# Side-chain replacements in a minibinder against a DUF7668 protein

The target, a DUF7668 domain-containing protein from Kribbella qitaiheensis (possibly one domain of it): MPVPERFRPLLAHVIDLVAAGDLDGLRRDPRIALSDPDDPLYWVREYPGTVVKLPEEAWEFAEVIIARDDGVTWSVAVDLWTAEEGRSDLILEAEVRQHRDGLVIEVENIHVW

The starting binder, of 76 residues in three helices: MERELVRRVMELQRLVVRLYRKLSPENRVKVFRLKKKLSYERKARAEGKSKEEQLRDQMRDTEEIKEEIERLLRAQ

Folding the sequences together gives this model.
């Protein structure tokens, strides 16, 4: 299932912070929860490639894998892109949830599958 | 050493992602649920383990995921 367009700004924001290596930015955004608050970027650092801002074509590969029965929670997978490869083997795994005031995201993993 | 083990885990994972991408959407859901379950269980038992031990557990889980993907590919 394709990722709804309304999810794109929050997902892109998270990925921009990942590409910048900006752990403080990830921690301080109240919309973002980190499942691993201590070292969520470990696999990004170890990956032989430089994560970049998502190009527009990346959205064609982004998926909602699971839409929960509550109608407000989605498990999403977004492939990251690197300067060296284009579409990389790194994946952002996240849970997006509709809140009263907008979307929130829990970043579960940023890793090679 | 830890860096060599990281590289070996990544090499296996890269093979796995290529196989995963060949799955039907229905089968990708099945594999994703397995991956989340294994990841949760591995993290829950990680306390007190060295990074090397954690990476070996991750490699074992990745091998299990690979086997399930291969089974599903044969069936689809």
């Amino acid at each position: 299932m394709p990722v709804p367009e309304r999810f794109r700004p929050l997902l892109a924001h998270v990925i921009d912070l990942v590409a910048a290596g900006d752990l403080d930015g990830l921690r301080r955004d109240p919309r973002i929860a980190l499942s691993d608050p201590d070292d969520p970027l470990y696999w990004v650092r170890e990956y032989p490639g430089t994560v970049v801002k998502l190009p527009e074509e990346a959205w064609e590969f982004a998926e909602v894998i699971i839409a929960r029965d509550d109608g407000v929670t989605w498990s999403v997978a977004v492939d990251l892109w690197t300067a060296e490869e284009g579409r990389s083997d790194l994946i952002l795994e996240a849970e997006v949830r509709q809140h009263r005031d907008g979307l929130v995201i829990e970043v579960e993993n940023i890793h090679v599958w | 050493m830890e860096r060599e083990l990281v590289r070996r885990v990544m090499e296996l994972q890269r093979l796995v992602v290529r196989l995963y991408r060949k799955l039907s959407p229905e089968n990708r859901v099945k594999v994703f649920r397995l991956k989340k379950k294994l990841s949760y269980e591995r993290k829950a038992r990680a306390e007190g383990k060295s990074k090397e031990e954690q990476l070996r557990d991750q490699m074992r889980d990745t091998e299990e995921i690979k086997e399930e993907i291969e089974r599903l590919l044969r069936a689809q």

The target site comprised a helical patch (Y42, W43, E46), strands bearing I65, I66 and several acidic residues, and loops contributing Y47, D89, V112 and W113. All structures and effects were computed, and none was confirmed by experiment. Each candidate was made from the running best and compared with it. Below, replaced residues belong to the binder and their contact partners to the target.

## Helix 1 and its neighbours

The first candidate was V17L/Q58I. V17 lay against target D89 and W113, while Q58 grazed W43. With the pair applied, predicted binding was enhanced, and both replacements were carried forward. L17 additionally reached I91, whereas I58 remained peripheral, so the longer leucine may have filled spare hydrophobic space.

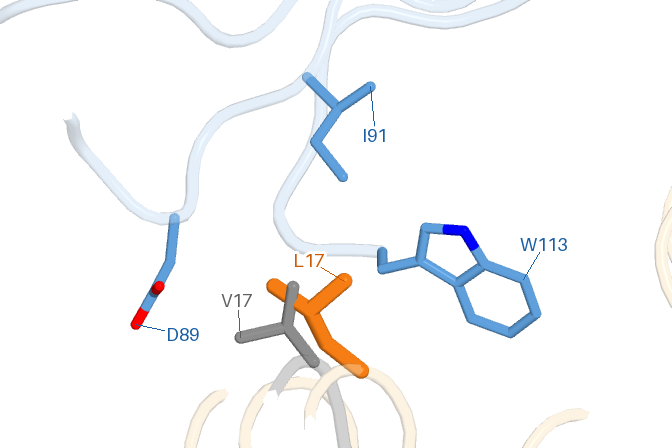
V17L beside target D89, I91 and W113, with the old side chain gray, the new one orange and target residues blue. In every panel, a dashed line is a polar contact in that particular model; the text follows the consensus of the predictions, so the two can differ.

R14Y/R21M replaced arginines that formed salt bridges with D89 and D79, respectively; R14 also hydrogen-bonded to Y47. The modelled hold on the target loosened greatly. Y14 rested on D89 and V112, and M21 had no stable partner. Removing two positive charges beside acidic residues was a plausible cause.

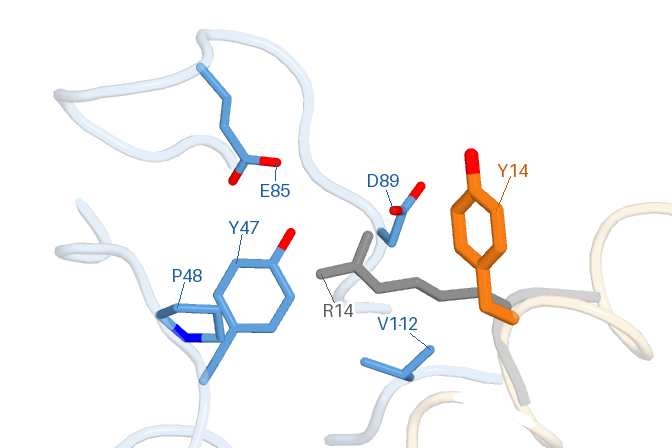
R14Y near target Y47, D89 and V112.

M10I/R28N altered a methionine nestled among W43, E46, Y47 and V112, and an arginine paired with E63. The predicted verdict was far worse. The binder could not be placed reliably, leaving no contacts to interpret, although branched isoleucine might fit poorly where flexible methionine had fitted.

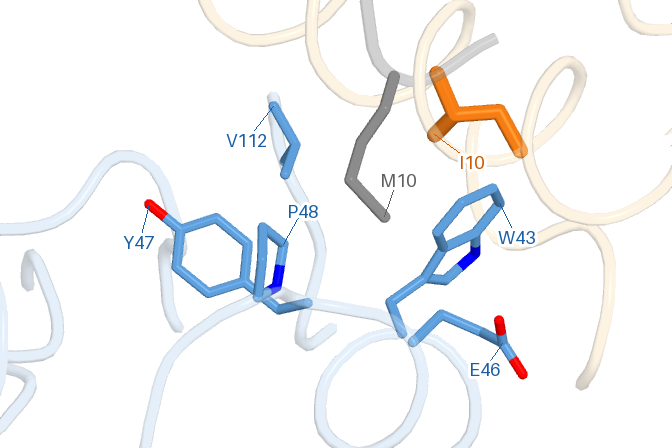
M10I overlaid on the earlier design's pose, among target W43, E46, Y47 and V112.

In V6D/K35R, the original valine touched Y42 and E46, and the lysine engaged E93, H111 and W113. Once these replacements were introduced, the binder was predicted to be much weaker. D6 hydrogen-bonded to Y42 but brought a negative charge near E46. Since R35 kept most of the lysine's contacts, repulsion at position 6 seemed the likelier explanation.

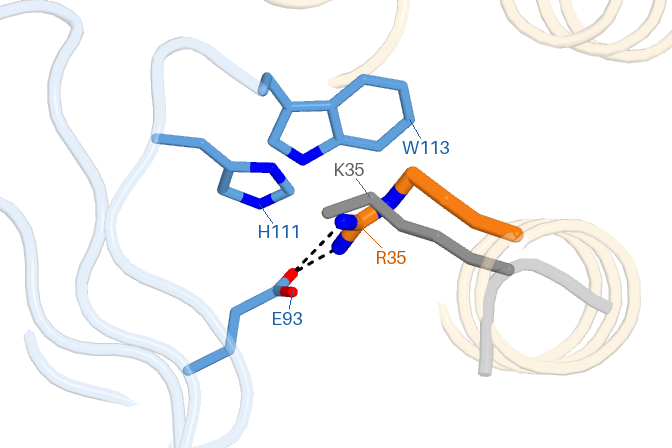
K35R with target E93, H111 and W113.

## The V112–W113 loop and adjoining strands

Q13N/R18Q/K36E changed a glutamine hydrogen-bonded to the V112 backbone, an arginine paired with D89, and a lysine bridging E95 and E108. The computed outcome was a decline in binding. The shorter N13 lost the hydrogen bond, Q18 lost its partner, and E36 paired with R68 but lay near the like-charged E108. Any of these could have contributed.

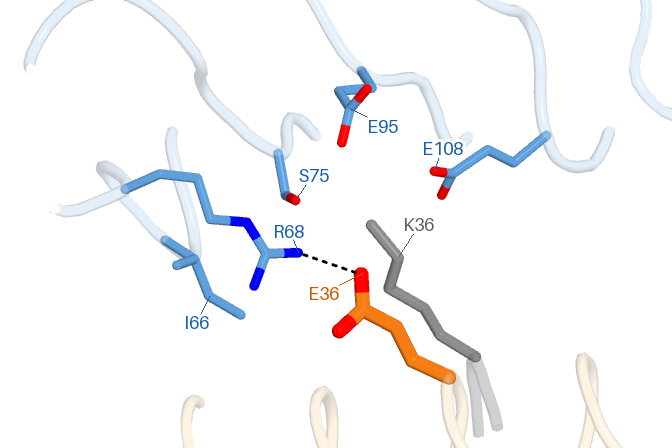
K36E among target R68, E95 and E108.

Q13V/K35H again replaced the glutamine at V112 and the lysine at E93, H111 and W113. Predicted binding fell below that of the running best. Valine could not form the side-chain hydrogen bond to V112, and H35 contacted only E93, so a loosened attachment to this loop may have been responsible.

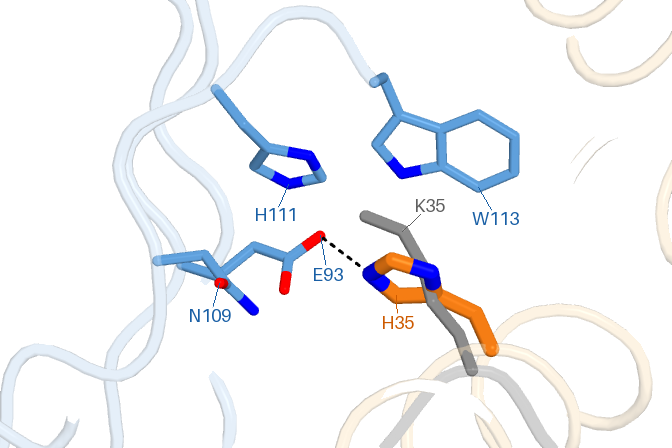
K35H near target E93, H111 and W113.

Y20W/K43R involved a tyrosine resting on W113 and a lysine hydrogen-bonded to N109 and the E108 backbone. With both applied, binding was expected to be enhanced, and this candidate became the running best. The larger indole of W20 spanned W113 and I65, while R43 kept the hydrogen bonds and reached S35. Either extension could have helped.

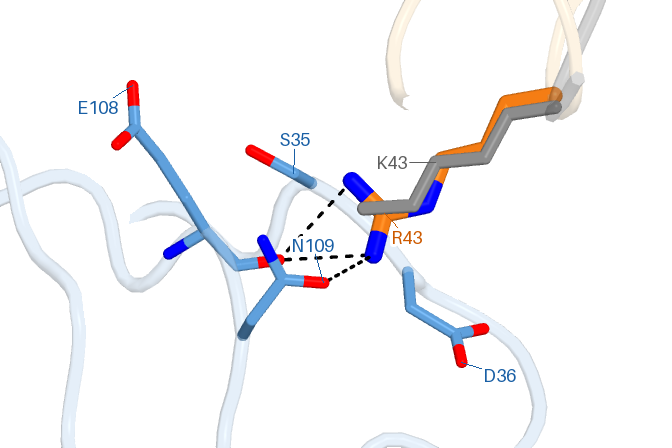
K43R beside target S35, E108 and N109.

## The helical patch and the flanks of W113

In V6T/S39D/E47K, V6 had contacted Y42, W43 and E46, S39 had brushed N109, and E47 had no consistent partner. The modelled hold tightened, and all three were carried forward. T6 preserved the valine's packing and added a hydrogen bond to Y42, while D39 hydrogen-bonded to N109 despite the nearby charge of E93. K47 stayed out of contact, so the two new bonds offered the simplest explanation.

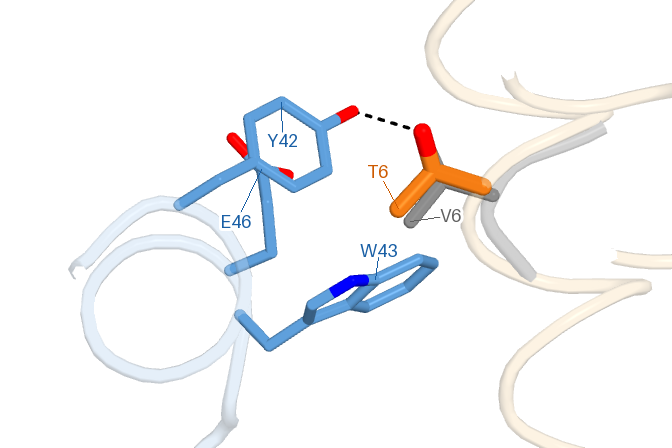
V6T against target Y42, W43 and E46.

V16T/W20Y/Y40K changed two residues touching W113, of which W20 also touched I65, and a tyrosine without a stable partner. The prediction showed no appreciable difference. T16 and Y20 both stayed on W113 and K40 remained free, suggesting that the lost I65 contact mattered little.

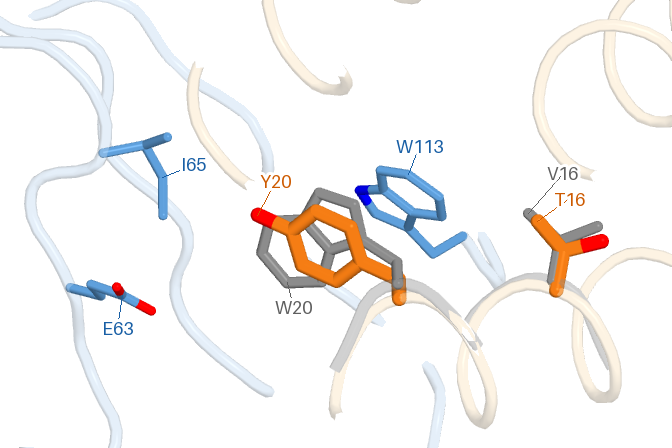
W20Y and V16T near target I65 and W113.

R14K/K51L replaced the arginine contacting Y47, D89 and V112, and a lysine lying on Y42. Once they were introduced, the binder was predicted to be neither tighter nor weaker. L51 still met Y42, but K14 retained only V112. The salt bridge from position 14 to D89 therefore appeared dispensable, perhaps because binder R18 also paired with D89.

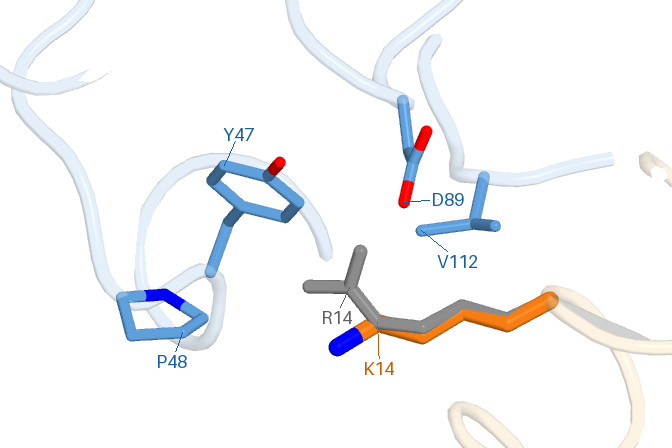
R14K near target Y47, D89 and V112.

T6A/L17Y/W20Y altered the threonine bonded to Y42, the leucine on D89, I91 and W113, and the tryptophan on I65 and W113. The computed result was a decline. A6 lost the hydrogen bond and its E46 contact, Y17 left D89, and Y20 left I65. Because Y20 had just been tolerated, position 6 or 17 was more probably responsible.

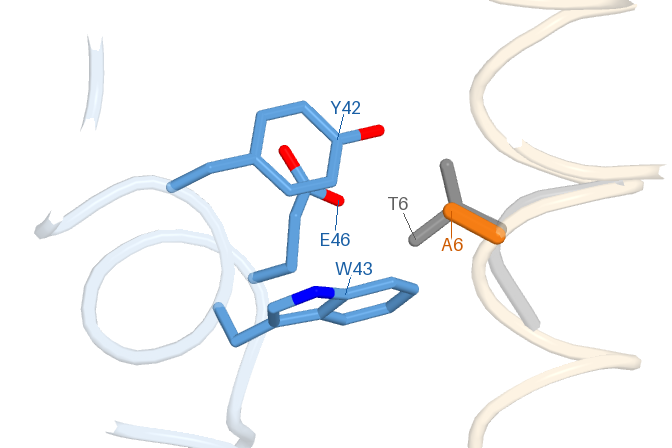
T6A beside target Y42, W43 and E46.

## The strand face and the aromatic residues

W20I/F32I removed two rings: the tryptophan on I65 and W113, and a phenylalanine covering I65, I66, S75 and E93. Predicted binding stayed level with the running best. I20 kept only W113 and I32 only I65, which suggested that smaller hydrophobic side chains sufficed.

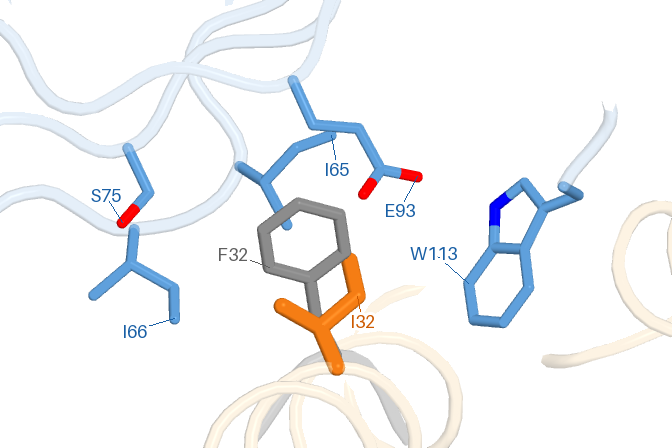
F32I near target I65, I66, S75 and E93.

In V9P/K35N/I58N, V9 had rested on W43, K35 had engaged E93, H111 and W113, and I58 had skimmed W43. With these applied, modelled binding was sharply reduced. P9 lost W43, N35 kept only W113, and N58 stayed marginal. Proline, which lacks the backbone hydrogen that a helix needs, may have distorted helix 1; consistent with this, binder T6 switched its hydrogen bond from Y42 to E46.

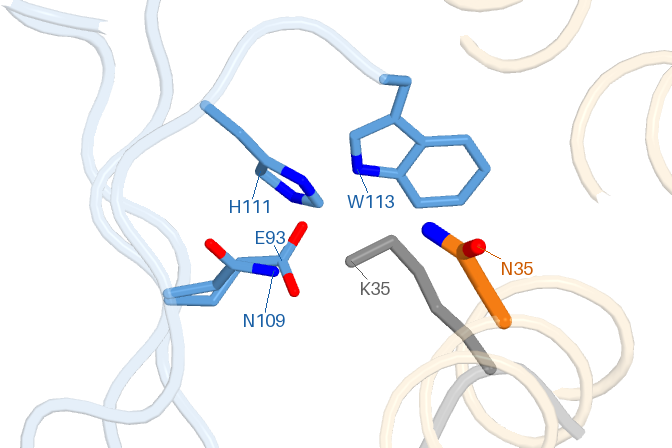
K35N near target E93, H111 and W113.

R28N/F32Y replaced the arginine paired with E63 and the phenylalanine spread across the strands. The predicted hold was essentially unchanged. N28 settled against I65, and Y32 kept the ring's contacts while adding W113. This tolerance of N28, albeit in a different background, pointed to M10I as the likelier cause of the earlier loss.

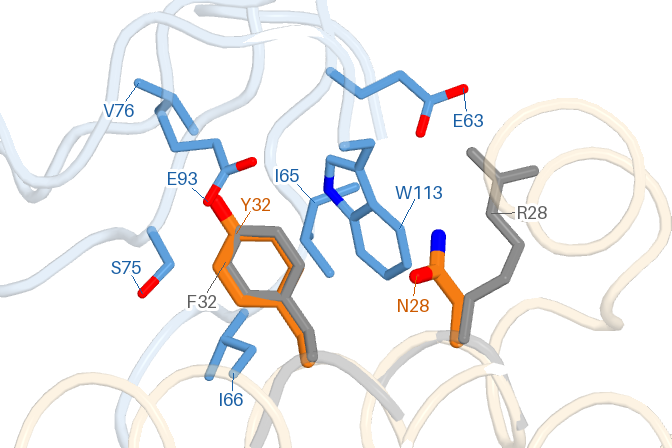
F32Y and R28N with target E63, I65, E93 and W113.

R14H/K36R changed the arginine paired with D89 and the lysine bonded to S75, E95 and E108. The computed verdict was no real difference. H14 hydrogen-bonded to D89 and still touched V112, while R36 retained the lysine's partners despite approaching the positive R68. Both seemed to be adequate substitutes.

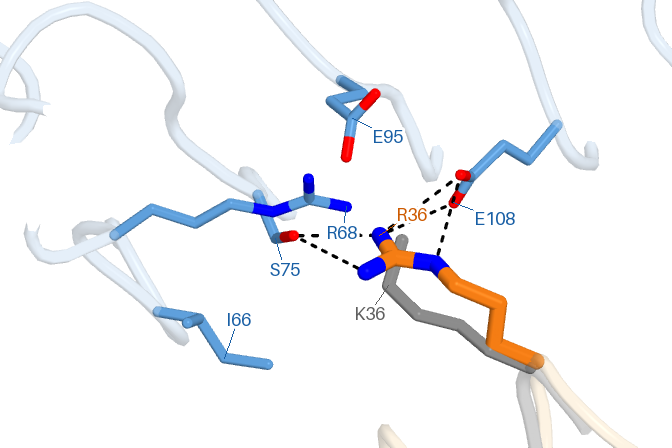
K36R among target R68, S75, E95 and E108.

W20Y/K22R combined reversion of the tryptophan on I65 and W113 with replacement of a lysine that had no lasting target contact. The resulting binder was expected to be about as tight as before. Y20 touched only W113 and R22 found no partner, so the earlier gain from Y20W/K43R may have owed more to R43.

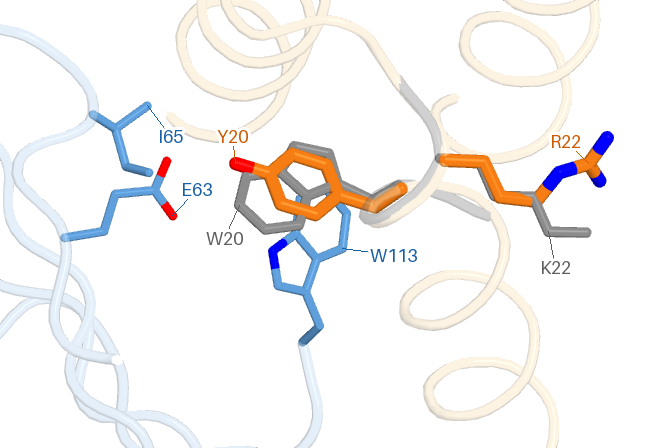
W20Y and K22R, with target E63, I65 and W113.

## Acidic neighbours and the W43 contact

K35E/L55A reversed the charge of the lysine engaging E93, H111 and W113, and shortened a leucine on W43. The modelled outcome was little change. E35 sat near the like-charged E93 but hydrogen-bonded to N109 and H111 and stayed on W113. A55 lost W43, which binder I58 took up. These contacts may have compensated, and a positive charge at position 35 was apparently not essential.

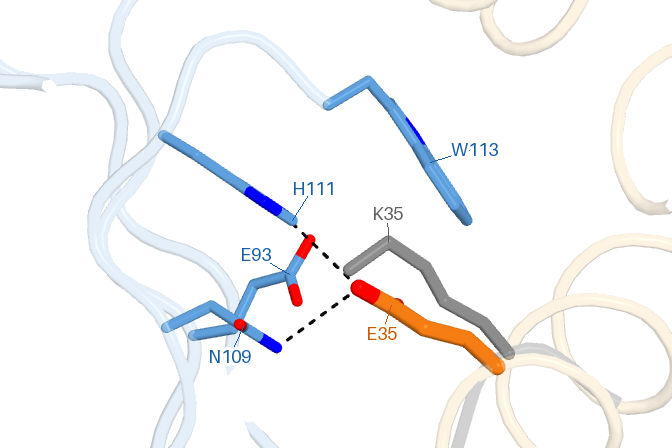
K35E among target E93, N109, H111 and W113.

Q13V/R14E/L55V replaced the glutamine on V112 and W113, the arginine paired with D89, and the leucine on W43. Predicted binding dropped far below that of the running best. V13 kept its packing and V55 shifted to Y42, but E14 lost the arginine's contacts and placed a negative charge near D89. Repulsion was a likely contributor, although Q13V had also appeared in an earlier unfavourable candidate.

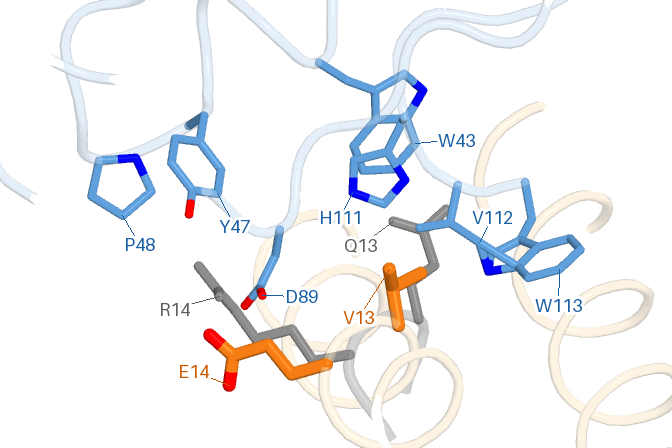
Q13V and R14E near target D89, V112 and W113.

## What the predictions favoured

The best design overall arose from the V6T/S39D/E47K candidate and also carried V17L, Y20W, K43R and Q58I. Its interface was modelled with confidence, and its predicted binding was far better than that of the starting binder.

Its sequence: MERELTRRVMELQRLVLRLWRKLSPENRVKVFRLKKKLDYERRARAKGKSKEEQLRDIMRDTEEIKEEIERLLRAQ

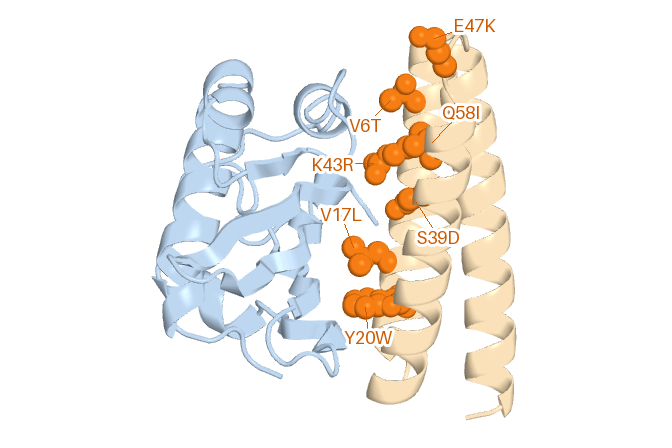
The final complex, with the target pale blue, the binder pale orange and side chains differing from the start as orange spheres.

The predictions favoured an intact first helix carrying binder T6, V9 and M10 against the target's Y42–W43 patch, with a small, uncharged hydrogen-bonding side chain at 6 and a flexible hydrophobic one at 10. Around target W113, they favoured glutamine at 13, leucine at 17 and a long polar side chain at 35 able to reach H111. Binder positions 20 and 32 accepted either aromatic residues or isoleucine.

Along the target's acidic surface, the favoured binder kept arginine at 18 and 21, lysine or arginine at 36, and arginine, lysine or histidine at 14, while D39 and R43 hydrogen-bonded to target N109. The changes to avoid were acidic residues at 6, 14 and 36, proline at 9, isoleucine at 10, shortening of Q13, and joint loss of R14 and R21. Because replacements were always tested in groups, each of these preferences remained an inference.